# Minibinder edits against a NACHT-NTPase and P-loop NTPases N-terminal domain-containing protein

The target is the NACHT-NTPase and P-loop NTPases N-terminal domain-containing protein from Sordariomycetes.

Target sequence, possibly a single domain: MPGEATKSQVLRSLDEAAYAFKRTIKSCDAIQDVAGLPEAFPVVAKRLSVLVALLESMKTYLETGQETQEIKEKYTAVYQLAEVSRKQAGYLQDLFVAVTAANDAVPKLERYRKAVADGDGTRIESVLKDLLERAVNVAVAPLVGDDLIKELQEALEEVAALKPSLKEDPKGAVTLNNYSEGSQFYHGGKGNQNHCSGGIQITGDSATNNITSDNKSRPAN

Starting binder sequence: SRLRRIIRRYYSEEEGRFLYRAVEEWERTGDVDRFIAFLYRAADRGKIKFNVFFELMDAARALAQ

A model of the two together, with the target as the first chain:
């Protein structure tokens, strides 16, 4: 049954997600000059570590703690968080990589805007906000300690207070894609497709995150 | 094979040759853990993107069940 995650699947997914975030954090360290980037970049880079700590804490608890029925009921939610995390870490990495070079002919903000449009359509701070919101819902005692729960809340508050990293709200703002699949789309992505061009394509009929695998030519070297 | 289809989606024959060789080795030995370890090394060295890395790992685990 795909709806139920085993302990082994959960542990493996936690490892994979933590690995992906650790690699993404290294990409943050590669940014040569943060001048001119939206404030969201340093804040997101700083707060990614709390997600690594969370994933590792949950793994440790599941390996060593009591496996009560209450904890078993959390396996699927923890698994889902880890699976979303490893996918979004890849997108976050693409956003950081887009702005790595200091002296590119294309300004950093434009490279960022294009990376958003080519990818998920989601602003960098919105990605982390969504991950932190999901994490807060999963992070309960005894699975996660009180200090880490508090740190998650503080990270969420800081990220939620950020000014939008893009001045013009991309149409089809994927943050409005709140999973009311087919309902909250407010149909910027459907009926009135106006093709919020950058944004709407991202929320098109297919999973937006796989649009880039159009089977266009292989690597765009 | 499902793995080769994934590789072909993202890489030319020449670019993907190292991946095809790893798939052949897995097919010969049956050792999925060695294949997964190979994928981690490739990702660590920046030779494959995360989406390809996870797609191949997920497919390999499904095939090894």
């Amino acid at each position: 049954m795909p709806g139920e995650a085993t302990k082994s699947q959960v542990l493996r997914s936690l490892d994979e997600a933590a690995y992906a975030f650790k690699r993404t954090i290294k990409s943050c360290d590669a940014i040569q000059d943060v001048a001119g980037l939206p404030e969201a970049f340093p804040v997101v880079a700083k707060r990614l570590s709390v997600l690594v700590a969370l994933l590792e804490s949950m793994k440790t608890y599941l390996e060593t703690g009591q496996e009560t029925q209450e904890i078993k009921e959390k396996y699927t939610a923890v698994y889902q968080l880890a699976e979303v995390s490893r996918k979004q870490a890849g997108y976050l990495q693409d956003l950081f990589v887009a702005v790595t070079a200091a002296n590119d002919a294309v300004p950093k903000l434009e490279r960022y805007r294009k990376a958003v449009a080519d990818g998920d359509g989601t602003r960098i701070e919105s990605v982390l906000k969504d991950l932190l919101e999901r994490a807060v819902n999963v992070a309960v005692a005894p699975l996660v300690g009180d200090d880490l729960i508090k740190e998650l809340q503080e990270a969420l508050e800081e990220v939620a207070a950020l000014k939008p990293s893009l001045k013009e709200d991309p149409k089809g703002a994927v943050t409005l894609n709140n999973y009311s699949e087919g309902s909250q789309f407010y149909h910027g992505g459907k009926g009135n497709q106006n093709h919020c061009s950058g944004g709407i394509q991202i929320t098109g009929d297919s999973a937006t995150n796989n649009i880039t695998s159009d089977n266009k030519s292989r690597p765009a070297n | 094979s499902r793995l080769r289809r994934i590789i072909r989606r993202y890489y030319s024959e020449e670019e993907g040759r190292f991946l095809y060789r790893a798939v052949e080795e897995w097919e010969r030995t049956g050792d999925v853990d060695r294949f997964i370890a190979f994928l981690y090394r490739a990702a660590d060295r920046g030779k494959i993107k995360f989406n390809v890395f996870f797609e191949l790992m997920d497919a390999a685990r499904a095939l090894a069940q």

All structures and outcomes here are computed, and no binding has been measured.

## Binder helices 1, 3 and 4

Step 1. Tyr10Arg + Phe54Met ranks far worse than the starting sequence. The binder's Phe54, on helix 4, lies against target Glu16, Ala20 and Arg86, while Tyr10 on helix 1 has no consistent target contact. The variant cannot be placed with confidence. A flexible methionine may substitute poorly for the flat ring, although the effects of the two edits cannot be separated.

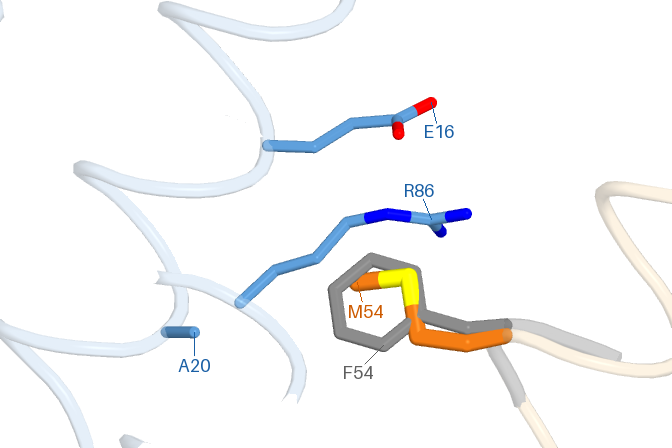
Phe54Met is laid onto the earlier pose near target Glu16, Ala20 and Arg86, with the old side chain gray, the new one orange and target residues blue. In every panel, a dashed line is a polar contact in that particular model; the discussion ignores those that don't recur across predictions.

Step 2. Ala43Leu + Ala59Leu is predicted to impair binding. Ala43, on helix 3, forms a backbone hydrogen bond with target Arg23, whereas Ala59 on helix 4 has no stable contact with the target. No reliable pose emerges. Added bulk beside Arg23 is a plausible cause, but either edit could contribute.

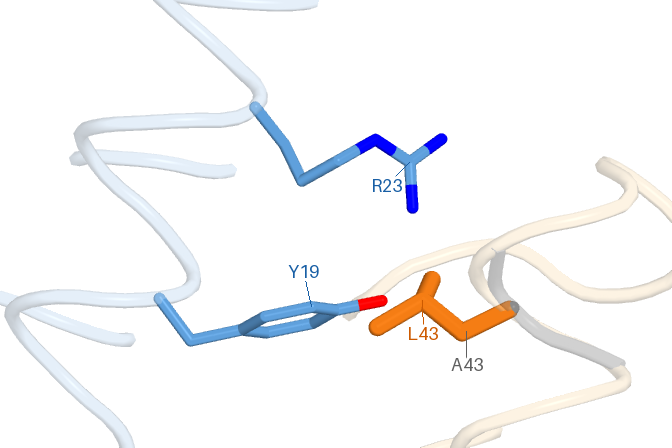
Ala43Leu is overlaid on the earlier pose beside target Tyr19 and Arg23.

Step 3. Tyr11Leu + Arg45Ala is superior by the score and becomes the parent sequence. Neither loop position 11 nor position 45 on helix 3 touches the target consistently, before or after. The binder adopts a different pose, but contacts at the edited sites do not explain the gain, and neither edit can be credited alone.

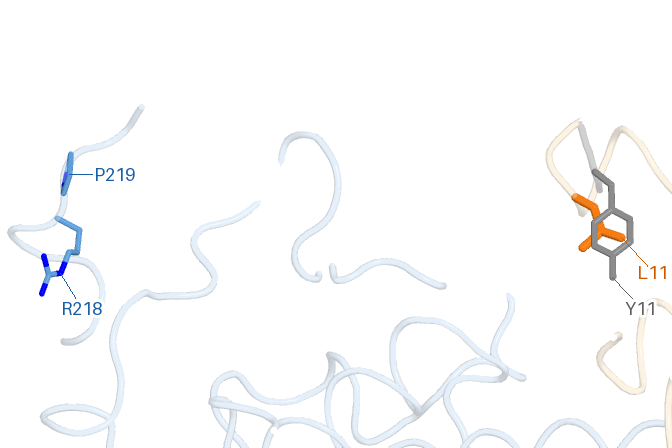
Tyr11Leu is shown with target Arg218 and Pro219.

Step 4. Asp44Leu is expected to reduce affinity sharply. From helix 3, Asp44 rests against target Tyr19, hydrogen-bonds to it through both side chain and backbone, and forms a salt bridge with target Arg23. Leucine is similar in size but has no charge or side-chain acceptor, which probably explains why the modelled complex becomes uncertain.

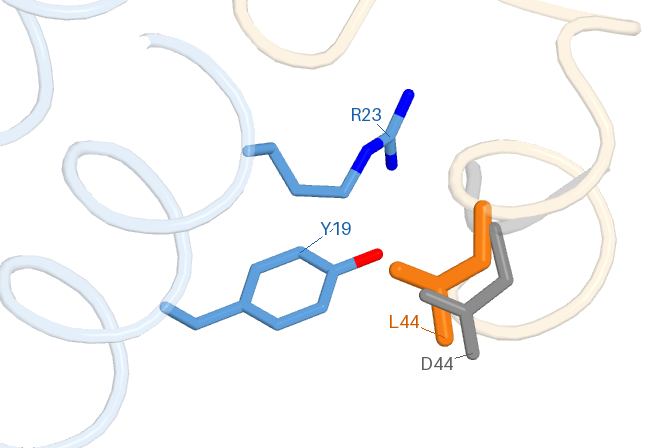
Asp44Leu is laid onto the earlier pose next to target Tyr19 and Arg23.

## The loop at position 49 and the aromatic face of helix 4

Step 5. Lys49Leu ranks far worse than the parent sequence. Lys49, in the loop before helix 4, forms a salt bridge with target Asp94. A hydrocarbon side chain cannot pair with that carboxylate, and the variant has no dependable placement, suggesting that the charge pair helps locate the loop.

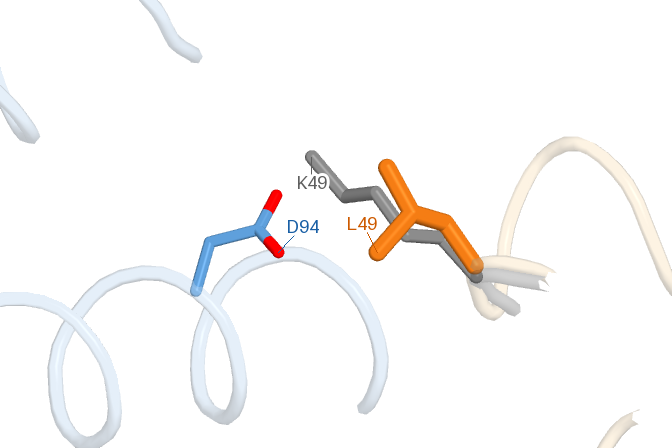
Lys49Leu is superimposed on the earlier pose near target Asp94.

Step 6. Lys49Tyr + Phe54Thr is predicted to impair binding severely, and no convincing pose is found. Tyrosine removes the positive charge facing target Asp94, while threonine puts a short, polar group where a ring meets target Glu16, Ala20 and Arg86. Both losses could matter, and this step does not apportion them.

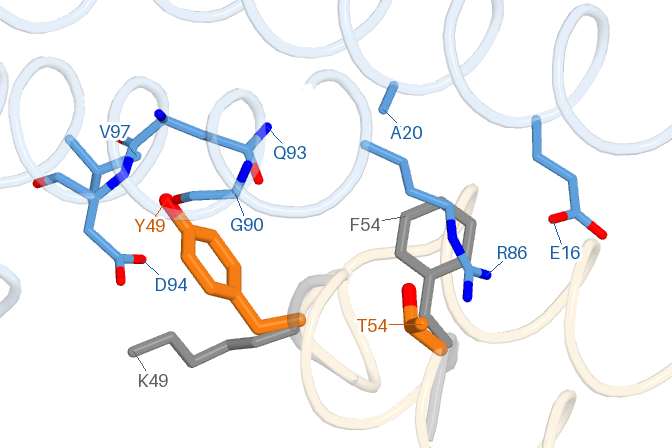
Lys49Tyr + Phe54Thr is laid onto the earlier pose with target Glu16, Ala20, Arg86, Gly90, Gln93, Asp94 and Val97.

Step 7. Phe53Ala is markedly inferior by the score. Phe53, on helix 4, sits against the target's Tyr19, and trimming it to a methyl group leaves the pose unresolved. The ring probably supplies nonpolar surface that the tyrosine needs, and it may also support the binder's own fold.

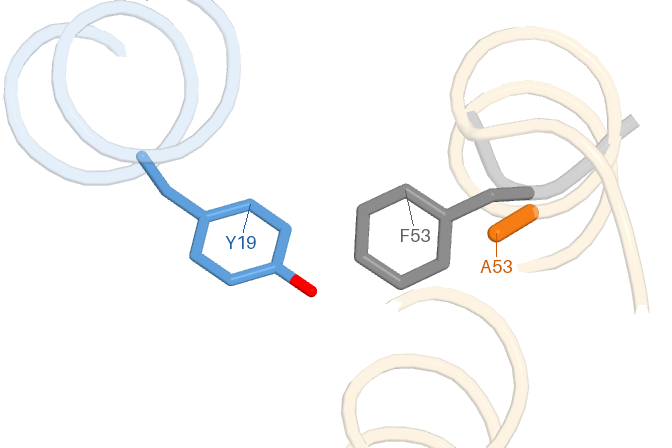
Phe53Ala is overlaid on the earlier pose beside target Tyr19.

Step 8. With Phe54Tyr, affinity is expected to fall steeply. The edit keeps the ring that contacts target Glu16, Ala20 and Arg86 and adds only a hydroxyl, yet the binder no longer docks reliably. The site may lack room for that group, or may bury it without a hydrogen-bonding partner.

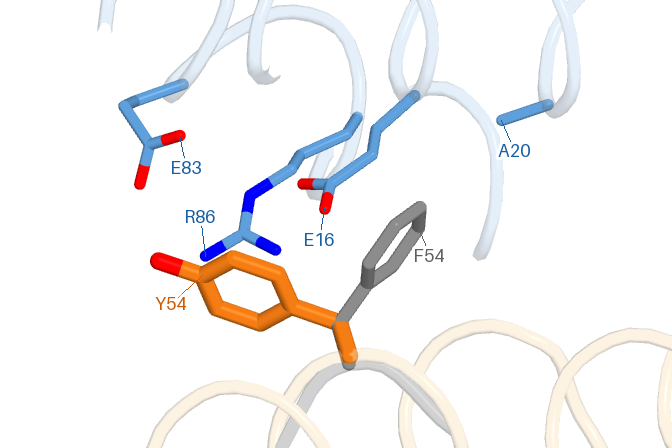
Phe54Tyr is laid onto the earlier pose among target Glu16, Ala20, Glu83 and Arg86.

## Helix 3 at target Tyr19 and Arg23, and helix 1

Step 9. Ala43Leu, now on its own, ranks far worse. In the current parent sequence, Ala43 touches target Tyr19 as well as making its backbone hydrogen bond to target Arg23. Leucine gives no trustworthy pose even without the accompanying edit of step 2. A backbone bond requires close approach, which a larger side chain plausibly obstructs.

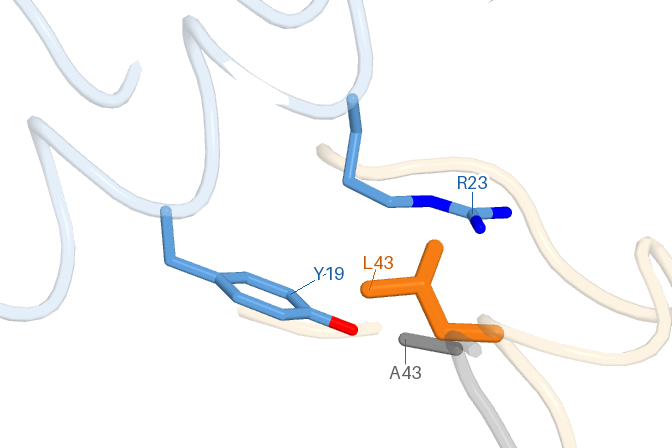
Ala43Leu is shown with target Tyr19 and Arg23.

Step 10. Ala43Ser is predicted to improve binding and is carried forward. The pose shifts, the backbone bond to target Arg23 survives, and the simple contact with target Tyr19 becomes a hydrogen bond. Serine appears small enough for this close approach while offering a hydroxyl to its polar surroundings.

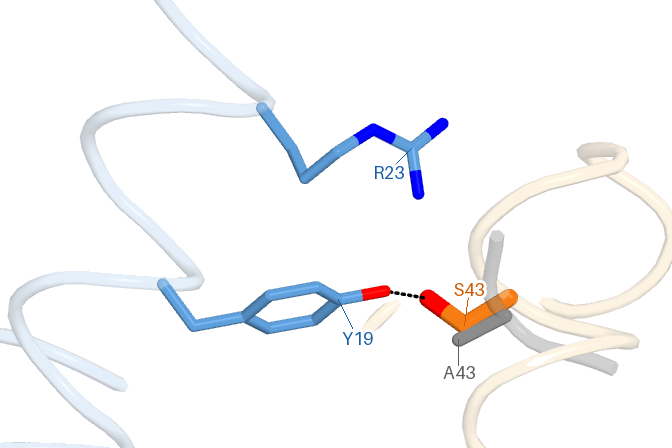
Ala43Ser is shown beside target Tyr19 and Arg23.

Step 11. Tyr40Lys is far inferior by the score to the new parent sequence. Tyr40, about a helical turn from Ser43, leans on target Tyr19. With lysine there, the placement is uncertain. A flexible, charged chain is probably a poor replacement for a broad aromatic surface against another ring.

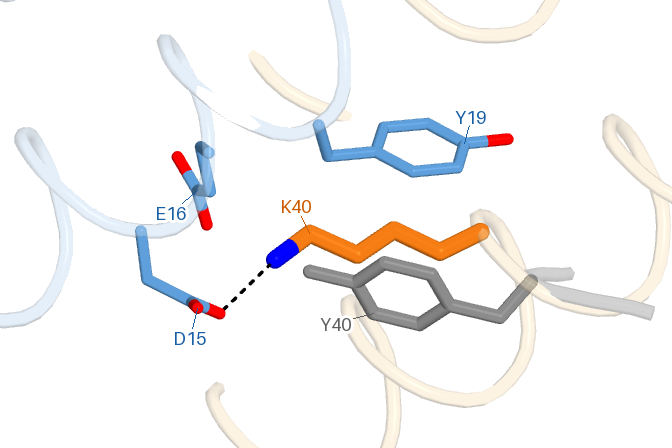
Tyr40Lys is shown near target Asp15, Glu16 and Tyr19.

Step 12. Ser43Tyr is expected to reduce affinity greatly. Ser43 hydrogen-bonds to target Tyr19 and, through its backbone, to target Arg23, while the variant yields no credible pose. Tyrosine also has a hydroxyl, but carries it at the end of a large ring, so crowding is again the likely problem.

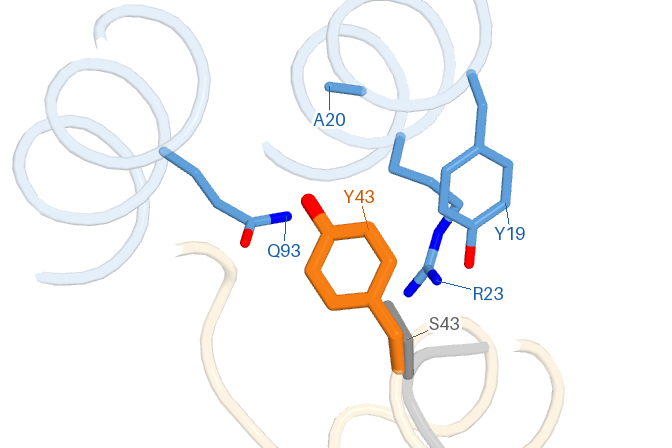
Ser43Tyr is laid onto the earlier pose with target Tyr19, Ala20, Arg23 and Gln93.

Step 13. Arg9Lys ranks about level with the parent sequence, which is retained. This helix 1 position keeps its positive charge and has no lasting target contact with either residue. The predicted pose differs, a change that the contacts do not explain.

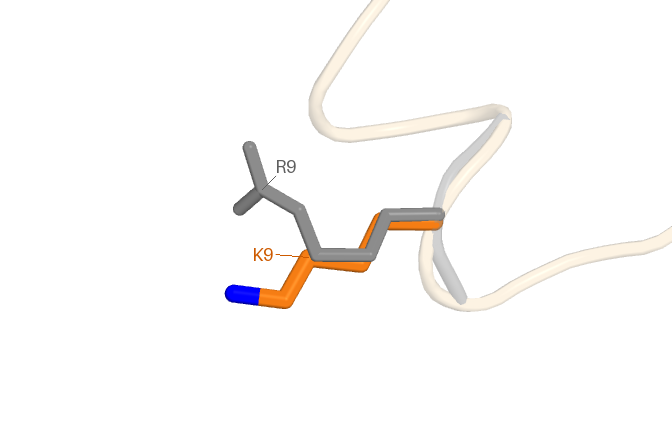
Arg9Lys is shown with the old binder laid onto the new pose and no target residue close enough to draw.

Step 14. For Asp44Ile, binding is predicted to be heavily impaired. Isoleucine cannot reproduce the aspartate's side-chain hydrogen bond to target Tyr19 or its salt bridge with target Arg23, and no secure pose results. Together with Asp44Leu, this suggests that nonpolar contact cannot replace the polar interactions here.

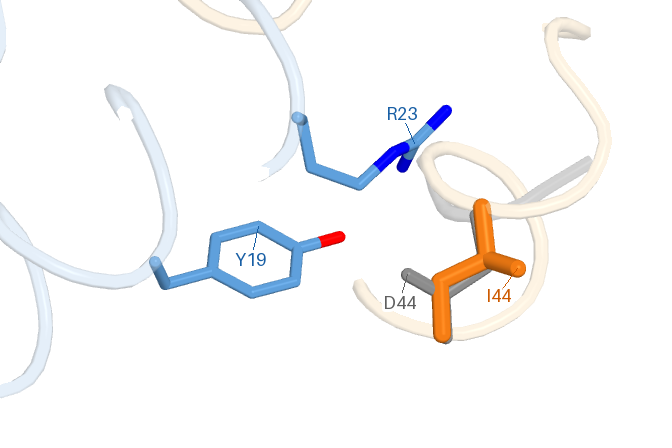
Asp44Ile is overlaid on the earlier pose near target Tyr19 and Arg23.

Step 15. Ser43Phe ranks far worse and leaves the binder without a well-defined position. It removes the hydroxyl and places a ring where serine hydrogen-bonds to target Tyr19 and the backbone meets target Arg23. Since alanine is tolerated without a hydroxyl, size best accounts for the results with leucine, tyrosine and phenylalanine.

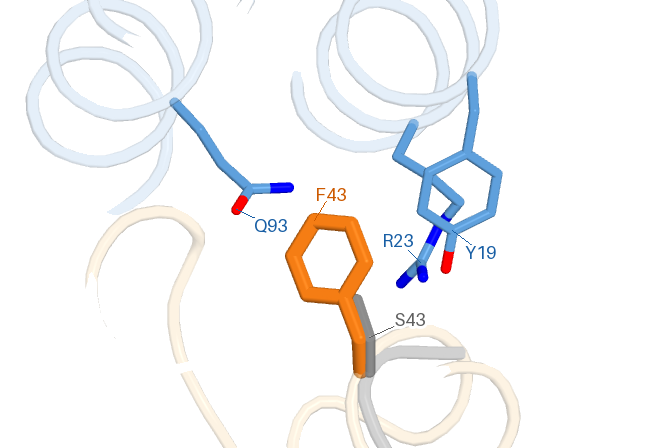
Ser43Phe is laid onto the earlier pose beside target Tyr19, Arg23 and Gln93.

## Helix 4 and the preceding loop, opposite target Arg86 to Asp94

Step 16. Phe54Val is greatly inferior by the score, with no reliable model of the complex. Valine is nonpolar but probably too short to span target Glu16, Ala20 and Arg86, and its branching near the backbone is less favorable in a helix. Taken with Phe54Tyr, the result points to a close fit around phenylalanine.

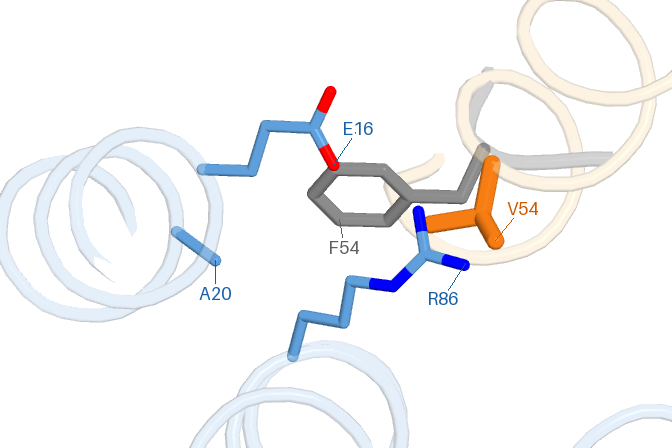
Phe54Val is superimposed on the earlier pose among target Glu16, Ala20 and Arg86.

Step 17. Lys49Tyr alone is expected to reduce affinity. The salt bridge to target Asp94 disappears, and Tyr49 finds no persistent contact in its place. The pose shifts, and the binder's Asp44 also loses its salt bridge with target Arg23. As with Lys49Leu, the missing positive charge is a likely cause.

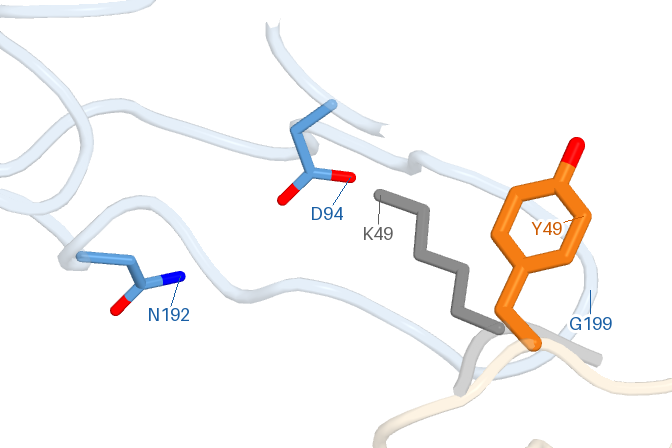
Lys49Tyr is shown with target Asp94, Asn192 and Gly199.

Step 18. Phe50Leu is predicted to improve binding substantially and is adopted. Leu50, on helix 4, keeps the phenylalanine's contacts with target Ala20, Arg23, Ala89, Gly90 and Gln93 and adds a backbone hydrogen bond to Gln93. As the pose shifts, the binder's Asn51 comes to rest on target Gly90 and hydrogen-bonds to target Asp94.

The smaller side chain may let helix 4 settle closer to a surface formed partly by alanine and glycine. The salt bridge from binder Asp44 to target Arg23 is lost here too, so that pair appears dispensable when other contacts compensate.

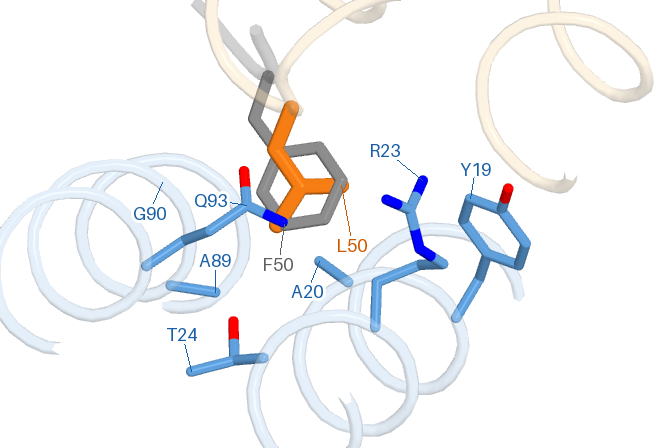
Phe50Leu is shown with target Tyr19, Ala20, Arg23, Thr24, Ala89, Gly90 and Gln93.

## The interface as a whole

The best design carries Tyr11Leu + Ala43Ser + Arg45Ala + Phe50Leu. It ranks far better than the starting sequence, and its interface is predicted with confidence.

Final binder sequence: SRLRRIIRRYLSEEEGRFLYRAVEEWERTGDVDRFIAFLYRASDAGKIKLNVFFELMDAARALAQ

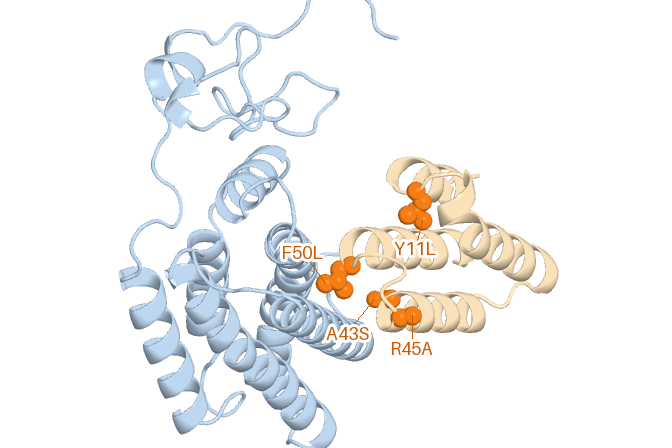
The whole final complex is shown with the target pale blue, the binder pale orange and the side chains that differ from the start as orange spheres.

The predictions favor a binder that surrounds the target's Tyr19 with both aromatic and polar groups. Binder Tyr40 and Phe53 provide the rings, while Ser43 and Asp44 provide hydrogen bonds, with Ser43 also bonding to target Arg23. Position 43 is best kept small, with serine preferred to alanine, and position 44 favors aspartate over leucine or isoleucine.

On helix 4, nonpolar side chains need to match their sites. Leucine is favored over phenylalanine at position 50, against target Ala20, Ala89 and Gly90, whereas phenylalanine outranks every alternative tried at position 54, between target Glu16, Ala20 and Arg86. The preceding loop favors a positive Lys49 facing target Asp94, which Asn51 also engages.

Further along the helix, binder Met57 touches target Glu16, Asp58 pairs with target Arg86, and Arg61 pairs with Glu16 despite lying against the like-charged target Arg12. None of these positions is varied, so their preferences remain untested. The changes the predictions advise against are added bulk at binder position 43, nonpolar replacement of Asp44, loss of the charge at 49, removal of the rings at 40, 53 or 54, and even an extra hydroxyl on Phe54.